# Side-chain changes in a minibinder for a virion structural protein

The target is a virion structural protein from a marine metagenome.

Target sequence: MATYFKNAIVKNIGTLPVTIYTPPVGTNAIVLGLNLANLISSVVKVSVTLQDLTSASGFLIKDVMIAPNSSLRVLSAGEKLIVAAQSTLSVNSDITDSVDVVASYVELT

Starting binder sequence: SEEEEELEEELEALLAQMQANMEAQIAIFAERLEERKGEDDGGNAAVYEQTIQNIKEDYEEGKEFLKELFEEEAEEES

The two are predicted to dock like this:
Amino acid sequence: MATYFKNAIVKNIGTLPVTIYTPPVGTNAIVLGLNLANLISSVVKVSVTLQDLTSASGFLIKDVMIAPNSSLRVLSAGEKLIVAAQSTLSVNSDITDSVDVVASYVELT
Amino acid sequence: SEEEEELEEELEALLAQMQANMEAQIAIFAERLEERKGEDDGGNAAVYEQTIQNIKEDYEEGKEFLKELFEEEAEEES
């Protein structure tokens, strides 16, 4: 088993969903941290979506409010998110240019 | 065993990489925090401070998770 630690940093997430990470063929990922930071002076609502290889999708969170001057830890203590090969992890908000995303994950090949 | 030693070396390398990556991420947000402290409105400074704290917590929890994962892998091979 080979393991690699990586980050994904995506800035200025808005209303159009943005892919944070899609593990390549032969690679599964364990997401260790997913932080969403509200960059603006109003409340924003954020959503995190996982779409698997079969195109089935679901929200890890949907329309969750982040107060001004706050960040959201999407994964609670002890929670880990498995993202299988070719699955897609995406983020959007309800306000243009409002949210930064930092994801930390280990790839298992 | 030889395989157990390889797993321990891989874990140590991964933990060192995680520490270096955490420090790099924190440095990015620490720079942004410094830029905002010169303003009357410290709202974005609070966001960056909270983000740094969240990153530290996620990395510590991630390290513990990986230690357990590698420990289980070593037991299966022994």

All structures and binding effects described here are model predictions, not experimental findings.

## The target's strands and the region of Arg73

The first variant changes asparagine 44 to valine in the binder's second helix, and predicted binding is essentially unaffected. Neither version can be placed reliably on the target, so there are no contacts to compare. The starting design remains the reference, the best design so far, on which each new variant is built.

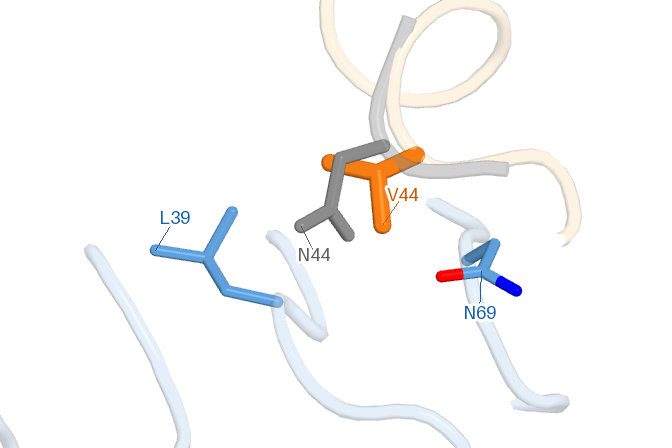
Asparagine 44 to valine, with the old side chain in gray, the new one in orange, and target Leu39 and Asn69 in blue. Each close-up shows one of several predicted models, with close polar atoms joined by dashes; some don't hold up in repeat predictions, and the text doesn't count them.

The predicted outcome of changing phenylalanine 29 to methionine, in the first helix, is an improvement. The binder now takes a defined position, with Met29 grazing target Val102. A flexible chain may fit more easily than a rigid ring, although so light a contact hardly explains the gain. This variant becomes the reference.

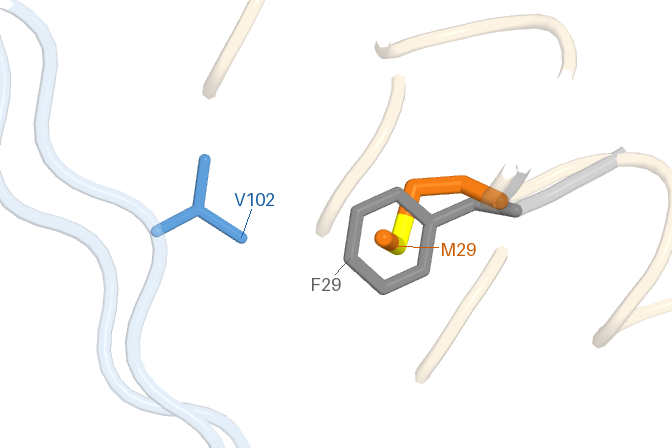
Phenylalanine 29 to methionine, beside target Val102.

When glutamate 61 is changed to arginine in the second helix, binding is expected to weaken. Glu61 forms a salt bridge with target Arg73 and rests against target Ala77, whereas the variant has no dependable placement. Replacing an attractive charge pair with two positive groups is the likely cause.

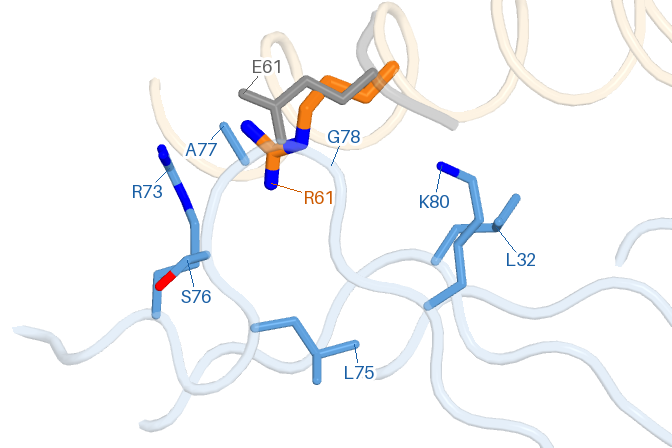
Glutamate 61 to arginine, near target Arg73 and Ala77.

For the variant combining glutamine 17 to aspartate, arginine 36 to aspartate and glutamine 50 to arginine, modelled affinity stays about level. In the first helix, position 17 loses its hold on target Phe5, while position 36 makes no lasting contact in either form. In the second, Arg50 lies against target Ser71 without the backbone hydrogen bond that Gln50 makes. The contacts do not explain why these losses are tolerated, and the reference stands.

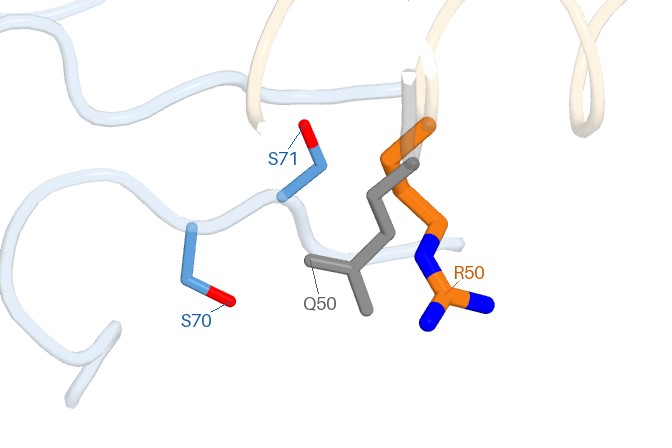
Glutamine 50 to arginine, beside target Ser70 and Ser71.

With aspartate 58 changed to asparagine, predicted binding suffers. In the second helix, Asp58 sits against target Gly33 and pairs with target Arg73; with asparagine, the binder's position becomes uncertain. Because the two side chains are nearly the same size, the lost negative charge is probably responsible.

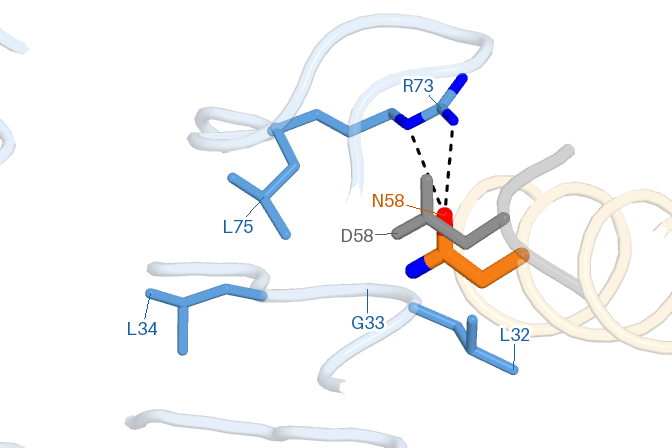
Aspartate 58 to asparagine, near target Gly33 and Arg73.

The computed outcome of changing threonine 51 to glutamine, in the second helix, is no appreciable change. Thr51 hydrogen-bonds to target Asn35 and Ser71, whereas Gln51 simply lies against them and Ala37. Binder Asn54 switches its hydrogen bond from target Asn35 to Ser71, and binder Asp58 takes up Asn35, which may compensate. The edit is not retained.

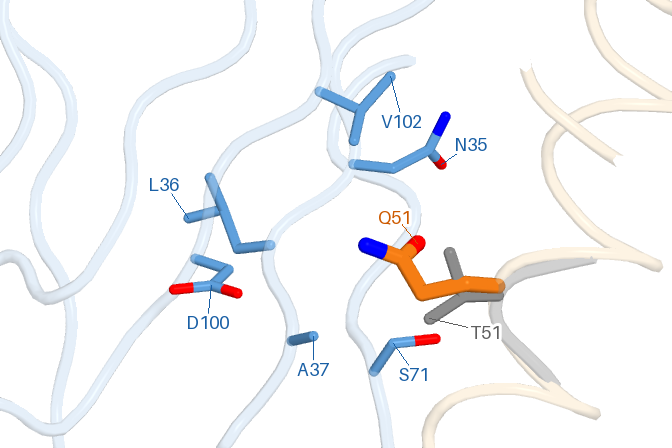
Threonine 51 to glutamine, among target Asn35, Ala37 and Ser71.

When asparagine 21 to serine, isoleucine 28 to valine and valine 47 to alanine are applied together, binding is predicted to strengthen. In the first helix, Ser21 adds a hydrogen bond to target Asn7, and Val28 settles onto target Ile9. In the second, Ala47 keeps target Asn69 and Ser70 but releases Ala37 and Ser71. Binder Gln25 also gains a hydrogen bond to the backbone of target Ala103. Smaller side chains may let the helices sit closer, though no single edit can be credited. All three enter the reference.

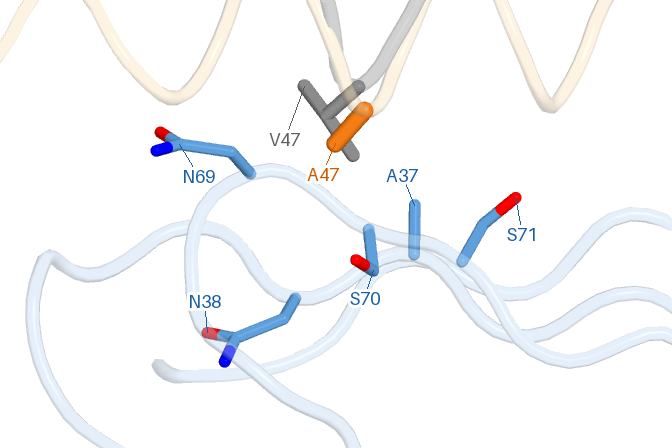
Valine 47 to alanine, near target Ala37, Asn69, Ser70 and Ser71.

For the variant with glutamate 10 to threonine, alanine 46 to asparagine and glutamate 61 to glutamine, predicted affinity falls. Position 10, in the first helix, loses a faint contact with the target's amino terminus, while Asn46, in the second, bonds to the backbone of target Asn69. Gln61 offers target Arg73 a hydrogen bond in place of a salt bridge, a plausible cause that this combination cannot isolate.

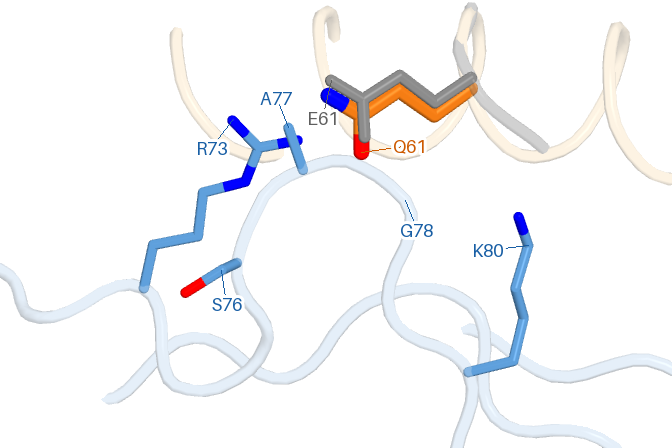
Glutamate 61 to glutamine, near target Arg73, Ala77 and Gly78.

As for glutamate 57 to asparagine, modelled binding is largely unaffected, and the reference is kept. This second-helix position gives up a salt bridge with target Arg73 for a glancing contact. The acids around that arginine thus appear unequal, with binder Glu57 more dispensable than Asp58.

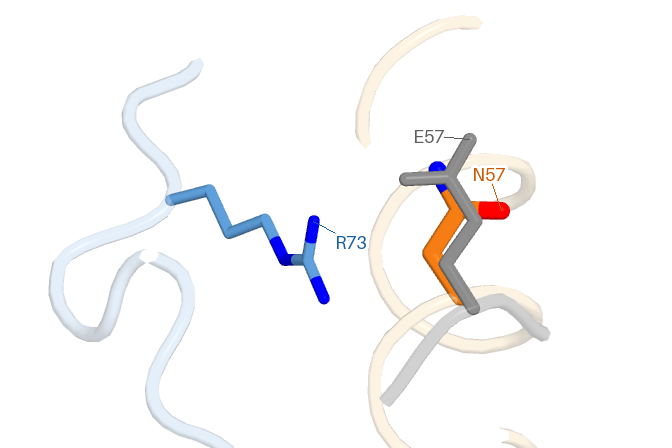
Glutamate 57 to asparagine, beside target Arg73.

The predicted outcome of glutamate 61 to arginine, now made on the current reference, is a loss. This time the complex is defined, and Arg61 hydrogen-bonds to the backbone of target Leu32 and Ser76. It also brings a positive charge close to target Arg73, and the new bonds apparently cannot offset the exchange of attraction for repulsion.

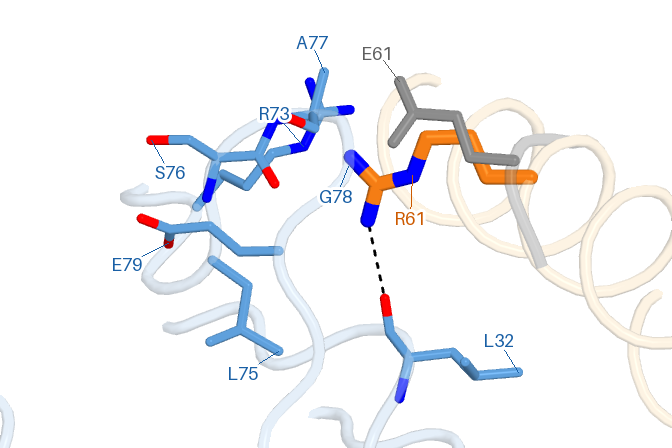
Glutamate 61 to arginine, among target Leu32, Arg73 and Ser76.

## The target's amino-terminal strand and Leu39 loop

When leucine 14 to valine and asparagine 44 to alanine are applied, binding is expected to strengthen. In the first helix, Val14 keeps target Thr3 but no longer reaches Phe5. Ala44 still rests on target Leu39, without the hydrogen bond to its backbone. These reduced contacts do not explain the gain. Both edits are carried forward.

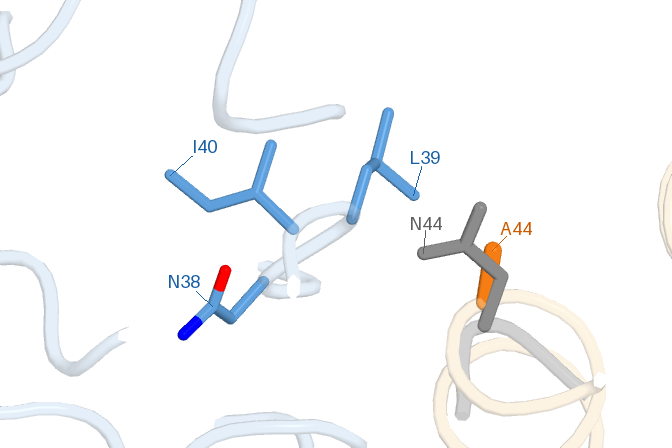
Asparagine 44 to alanine, beside target Asn38, Leu39 and Ile40.

For the methionine 18 to alanine variant, computed affinity rises relative to the reference. Either side chain meets target Phe5 from the first helix, but with alanine, binder Val14, Gln25 and Leu66 gain contacts with target Tyr4, Ile9 and Phe5, respectively. Removing bulk beside the aromatic ring probably lets the surrounding surfaces close together. Ala18 joins the reference.

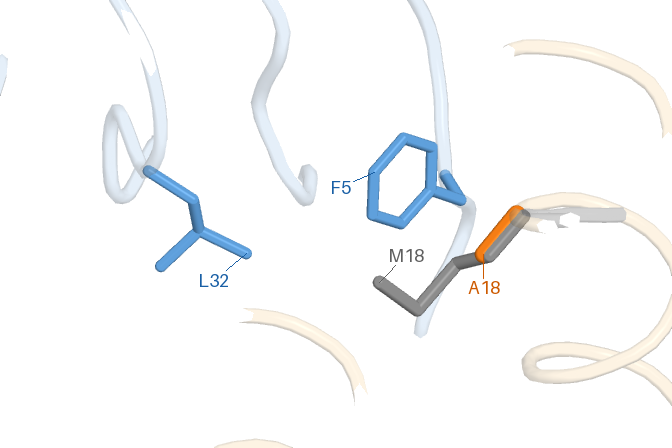
Methionine 18 to alanine, near target Phe5 and Leu32.

With glutamine 25 changed to valine, predicted binding suffers. From the first helix, Gln25 lies across target Asn7, Ile9 and Val102 and bonds to the backbone of Ala103. Valine keeps only the first two contacts, suggesting that the site calls for both reach and a polar tip.

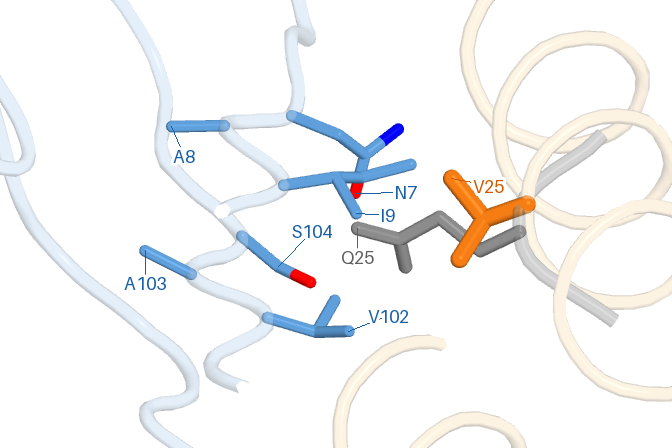
Glutamine 25 to valine, among target Asn7, Ile9, Val102 and Ala103.

The modelled outcome of combining glutamate 10 to tyrosine, tyrosine 59 to arginine and phenylalanine 70 to methionine is a large loss. In the reference, Glu10 bonds to the backbone of target Thr3, while the second helix sets Tyr59 against target Phe5 and Ser104, and Phe70 against target Thr3. The variant cannot be positioned with confidence. Lost aromatic packing may contribute, but the three effects cannot be separated.

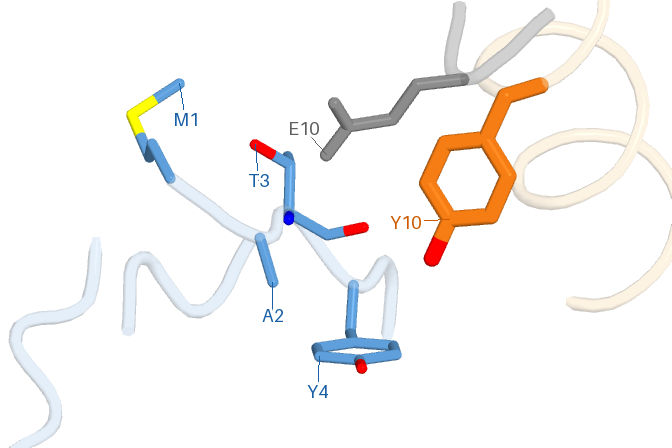
Glutamate 10 to tyrosine, with the variant laid onto the earlier design's pose, near target Met1, Ala2, Thr3 and Tyr4.

## The charged sites and margins of the interface

When alanine 18 to valine, glutamate 61 to serine and phenylalanine 70 to histidine are applied, binding is predicted to weaken sharply. Val18 still touches target Phe5, but Ser61 lacks the salt bridge to target Arg73, and His70 leaves target Thr3. Binder Val14 and Ser21 also lose packing on the amino-terminal strand. Renewed crowding at position 18 and the missing charge could both contribute.

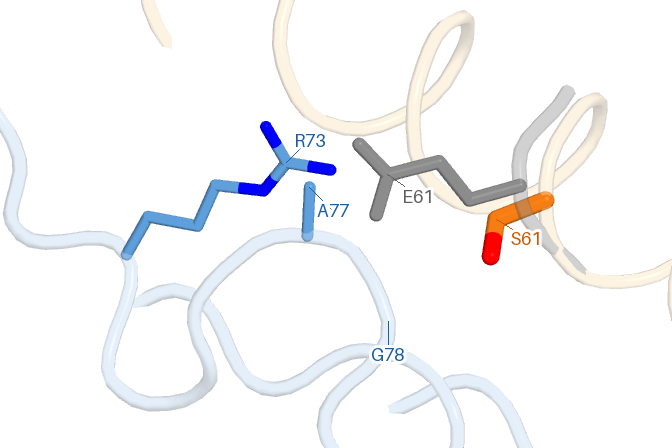
Glutamate 61 to serine, near target Arg73, Ala77 and Gly78.

For the variant with glutamate 12 to arginine, tyrosine 48 to alanine and glutamate 61 to aspartate, predicted affinity falls steeply. Position 12, in the first helix, has no stable contact either way, and Asp61 preserves the salt bridge with target Arg73. In the second helix, Ala48 forfeits the tyrosine's packing against target Leu39 and Asp100 and its hydrogen bond to the latter. The missing ring is a likely cause, although the other edits may share responsibility.

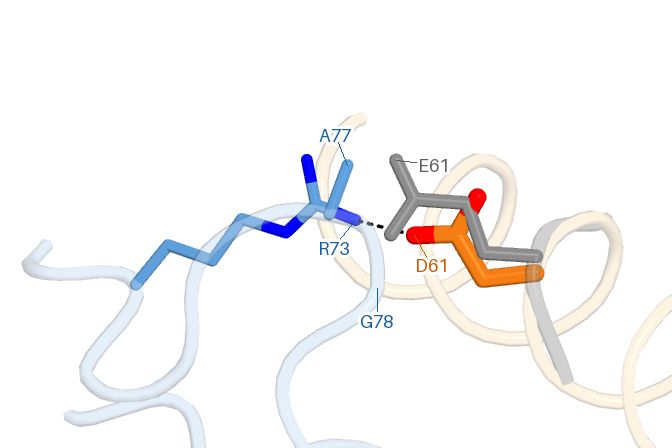
Glutamate 61 to aspartate, near target Arg73, Ala77 and Gly78.

With valine 14 to isoleucine, alanine 18 to lysine and arginine 32 to lysine, all in the first helix, computed binding suffers greatly. In the reference, Val14 and Ala18 cover target Thr3 through Phe5, and Arg32 pairs with target Asp100 despite lying against the positive target Lys11. The variant has no reliable placement. Added bulk at positions 14 and 18 is an explanation consistent with earlier variants, but a role for Lys32 cannot be excluded.

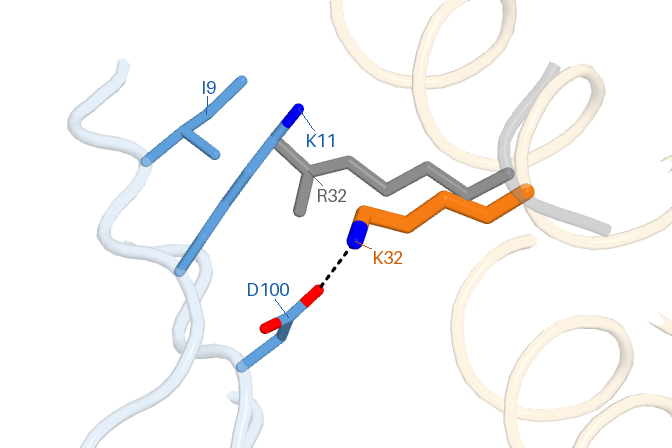
Arginine 32 to lysine, near target Ile9, Lys11 and Asp100.

The predicted outcome of glutamate 57 to methionine, glycine 62 to serine and glutamate 73 to lysine, all in the second helix, is an improvement. Met57 lies against target Arg73, replacing a salt bridge that already seems dispensable. Ser62 reaches target Phe5, and binder Lys73 hydrogen-bonds to target Thr3, whereas the glutamate rests on target Met1. Any of these may contribute, and all three are retained.

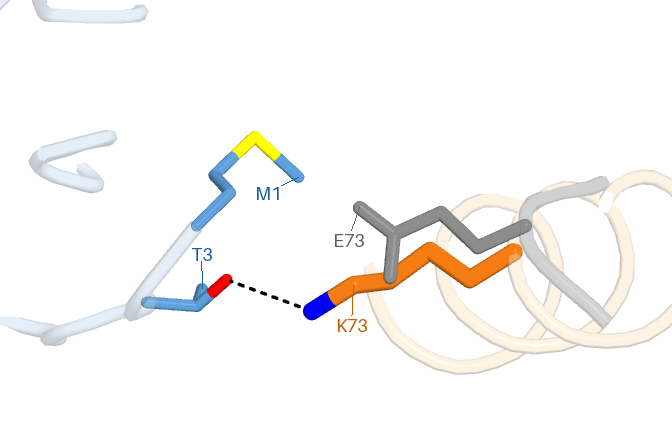
Binder glutamate 73 to lysine, beside target Met1 and Thr3.

When methionine 29 to serine and glycine 43 to histidine are applied, binding is expected to weaken. In the second helix, His43 gains hydrogen bonds to the backbone of target Leu39 and Ser41, but Ser29 only brushes target Val102. Binder Gln25 also loses target Ile9, and binder Asp58 its bond to target Asn35. The new loop contacts may not repay looser packing on the strands, though neither edit is tested alone.

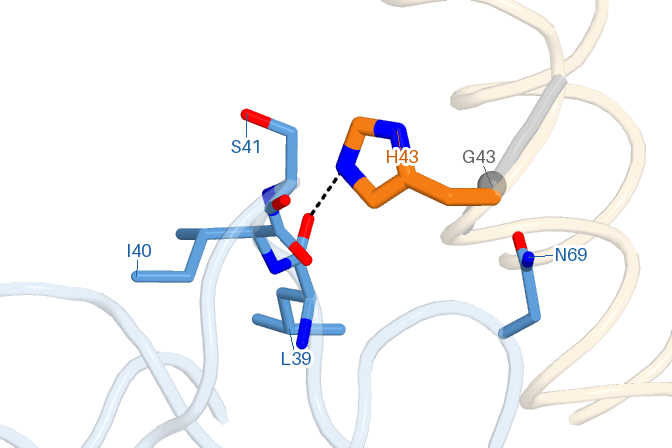
Glycine 43 to histidine, near target Leu39, Ile40, Ser41 and Asn69.

## The interface as a whole

The best design overall is the variant that introduces Met57, Ser62 and Lys73, and it inherits Val14, Ala18, Ser21, Val28, Met29, Ala44 and Ala47. It is predicted to bind far better than the starting design, with a confidently modelled interface.

Final binder sequence: SEEEEELEEELEAVLAQAQASMEAQIAVMAERLEERKGEDDGGAAAAYEQTIQNIKMDYEESKEFLKELFEEKAEEES

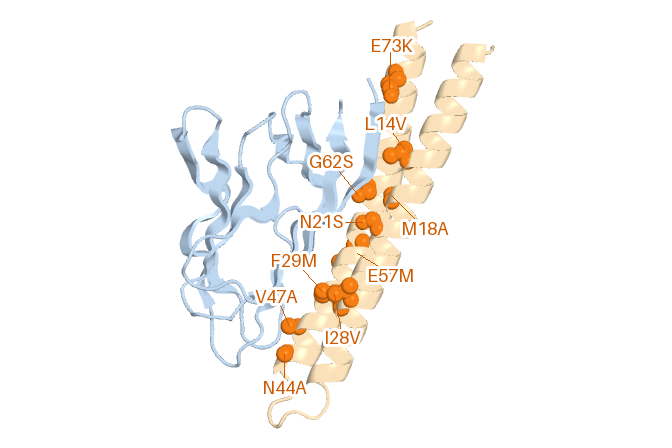
The final complex, with the target in pale blue, the binder in pale orange, and side chains that differ from the start as orange spheres.

The predictions favor acidic side chains facing target Arg73, specifically Asp58 and Glu61 on the binder, while position 57 can be uncharged. They favor a long polar residue at position 25 to reach the backbone of target Ala103, methionine at 29 beside target Val102, and a small residue at 18 over target Phe5.

Combined edits give less direct support for compact side chains at binder positions 14, 21, 28, 44 and 47, and for Ser62 and Lys73 along the amino-terminal strand. With the same caution, they favor keeping binder Tyr48 and Arg32 against target Asp100, and aromatic residues at 59 and 70.

The changes to avoid, by these predictions, are neutralizing position 58, reversing and probably also removing the charge at 61, replacing Gln25 with a short nonpolar residue, and adding bulk at 18. A close fit to the target's strands appears to matter more than extra hydrogen bonds to its loops.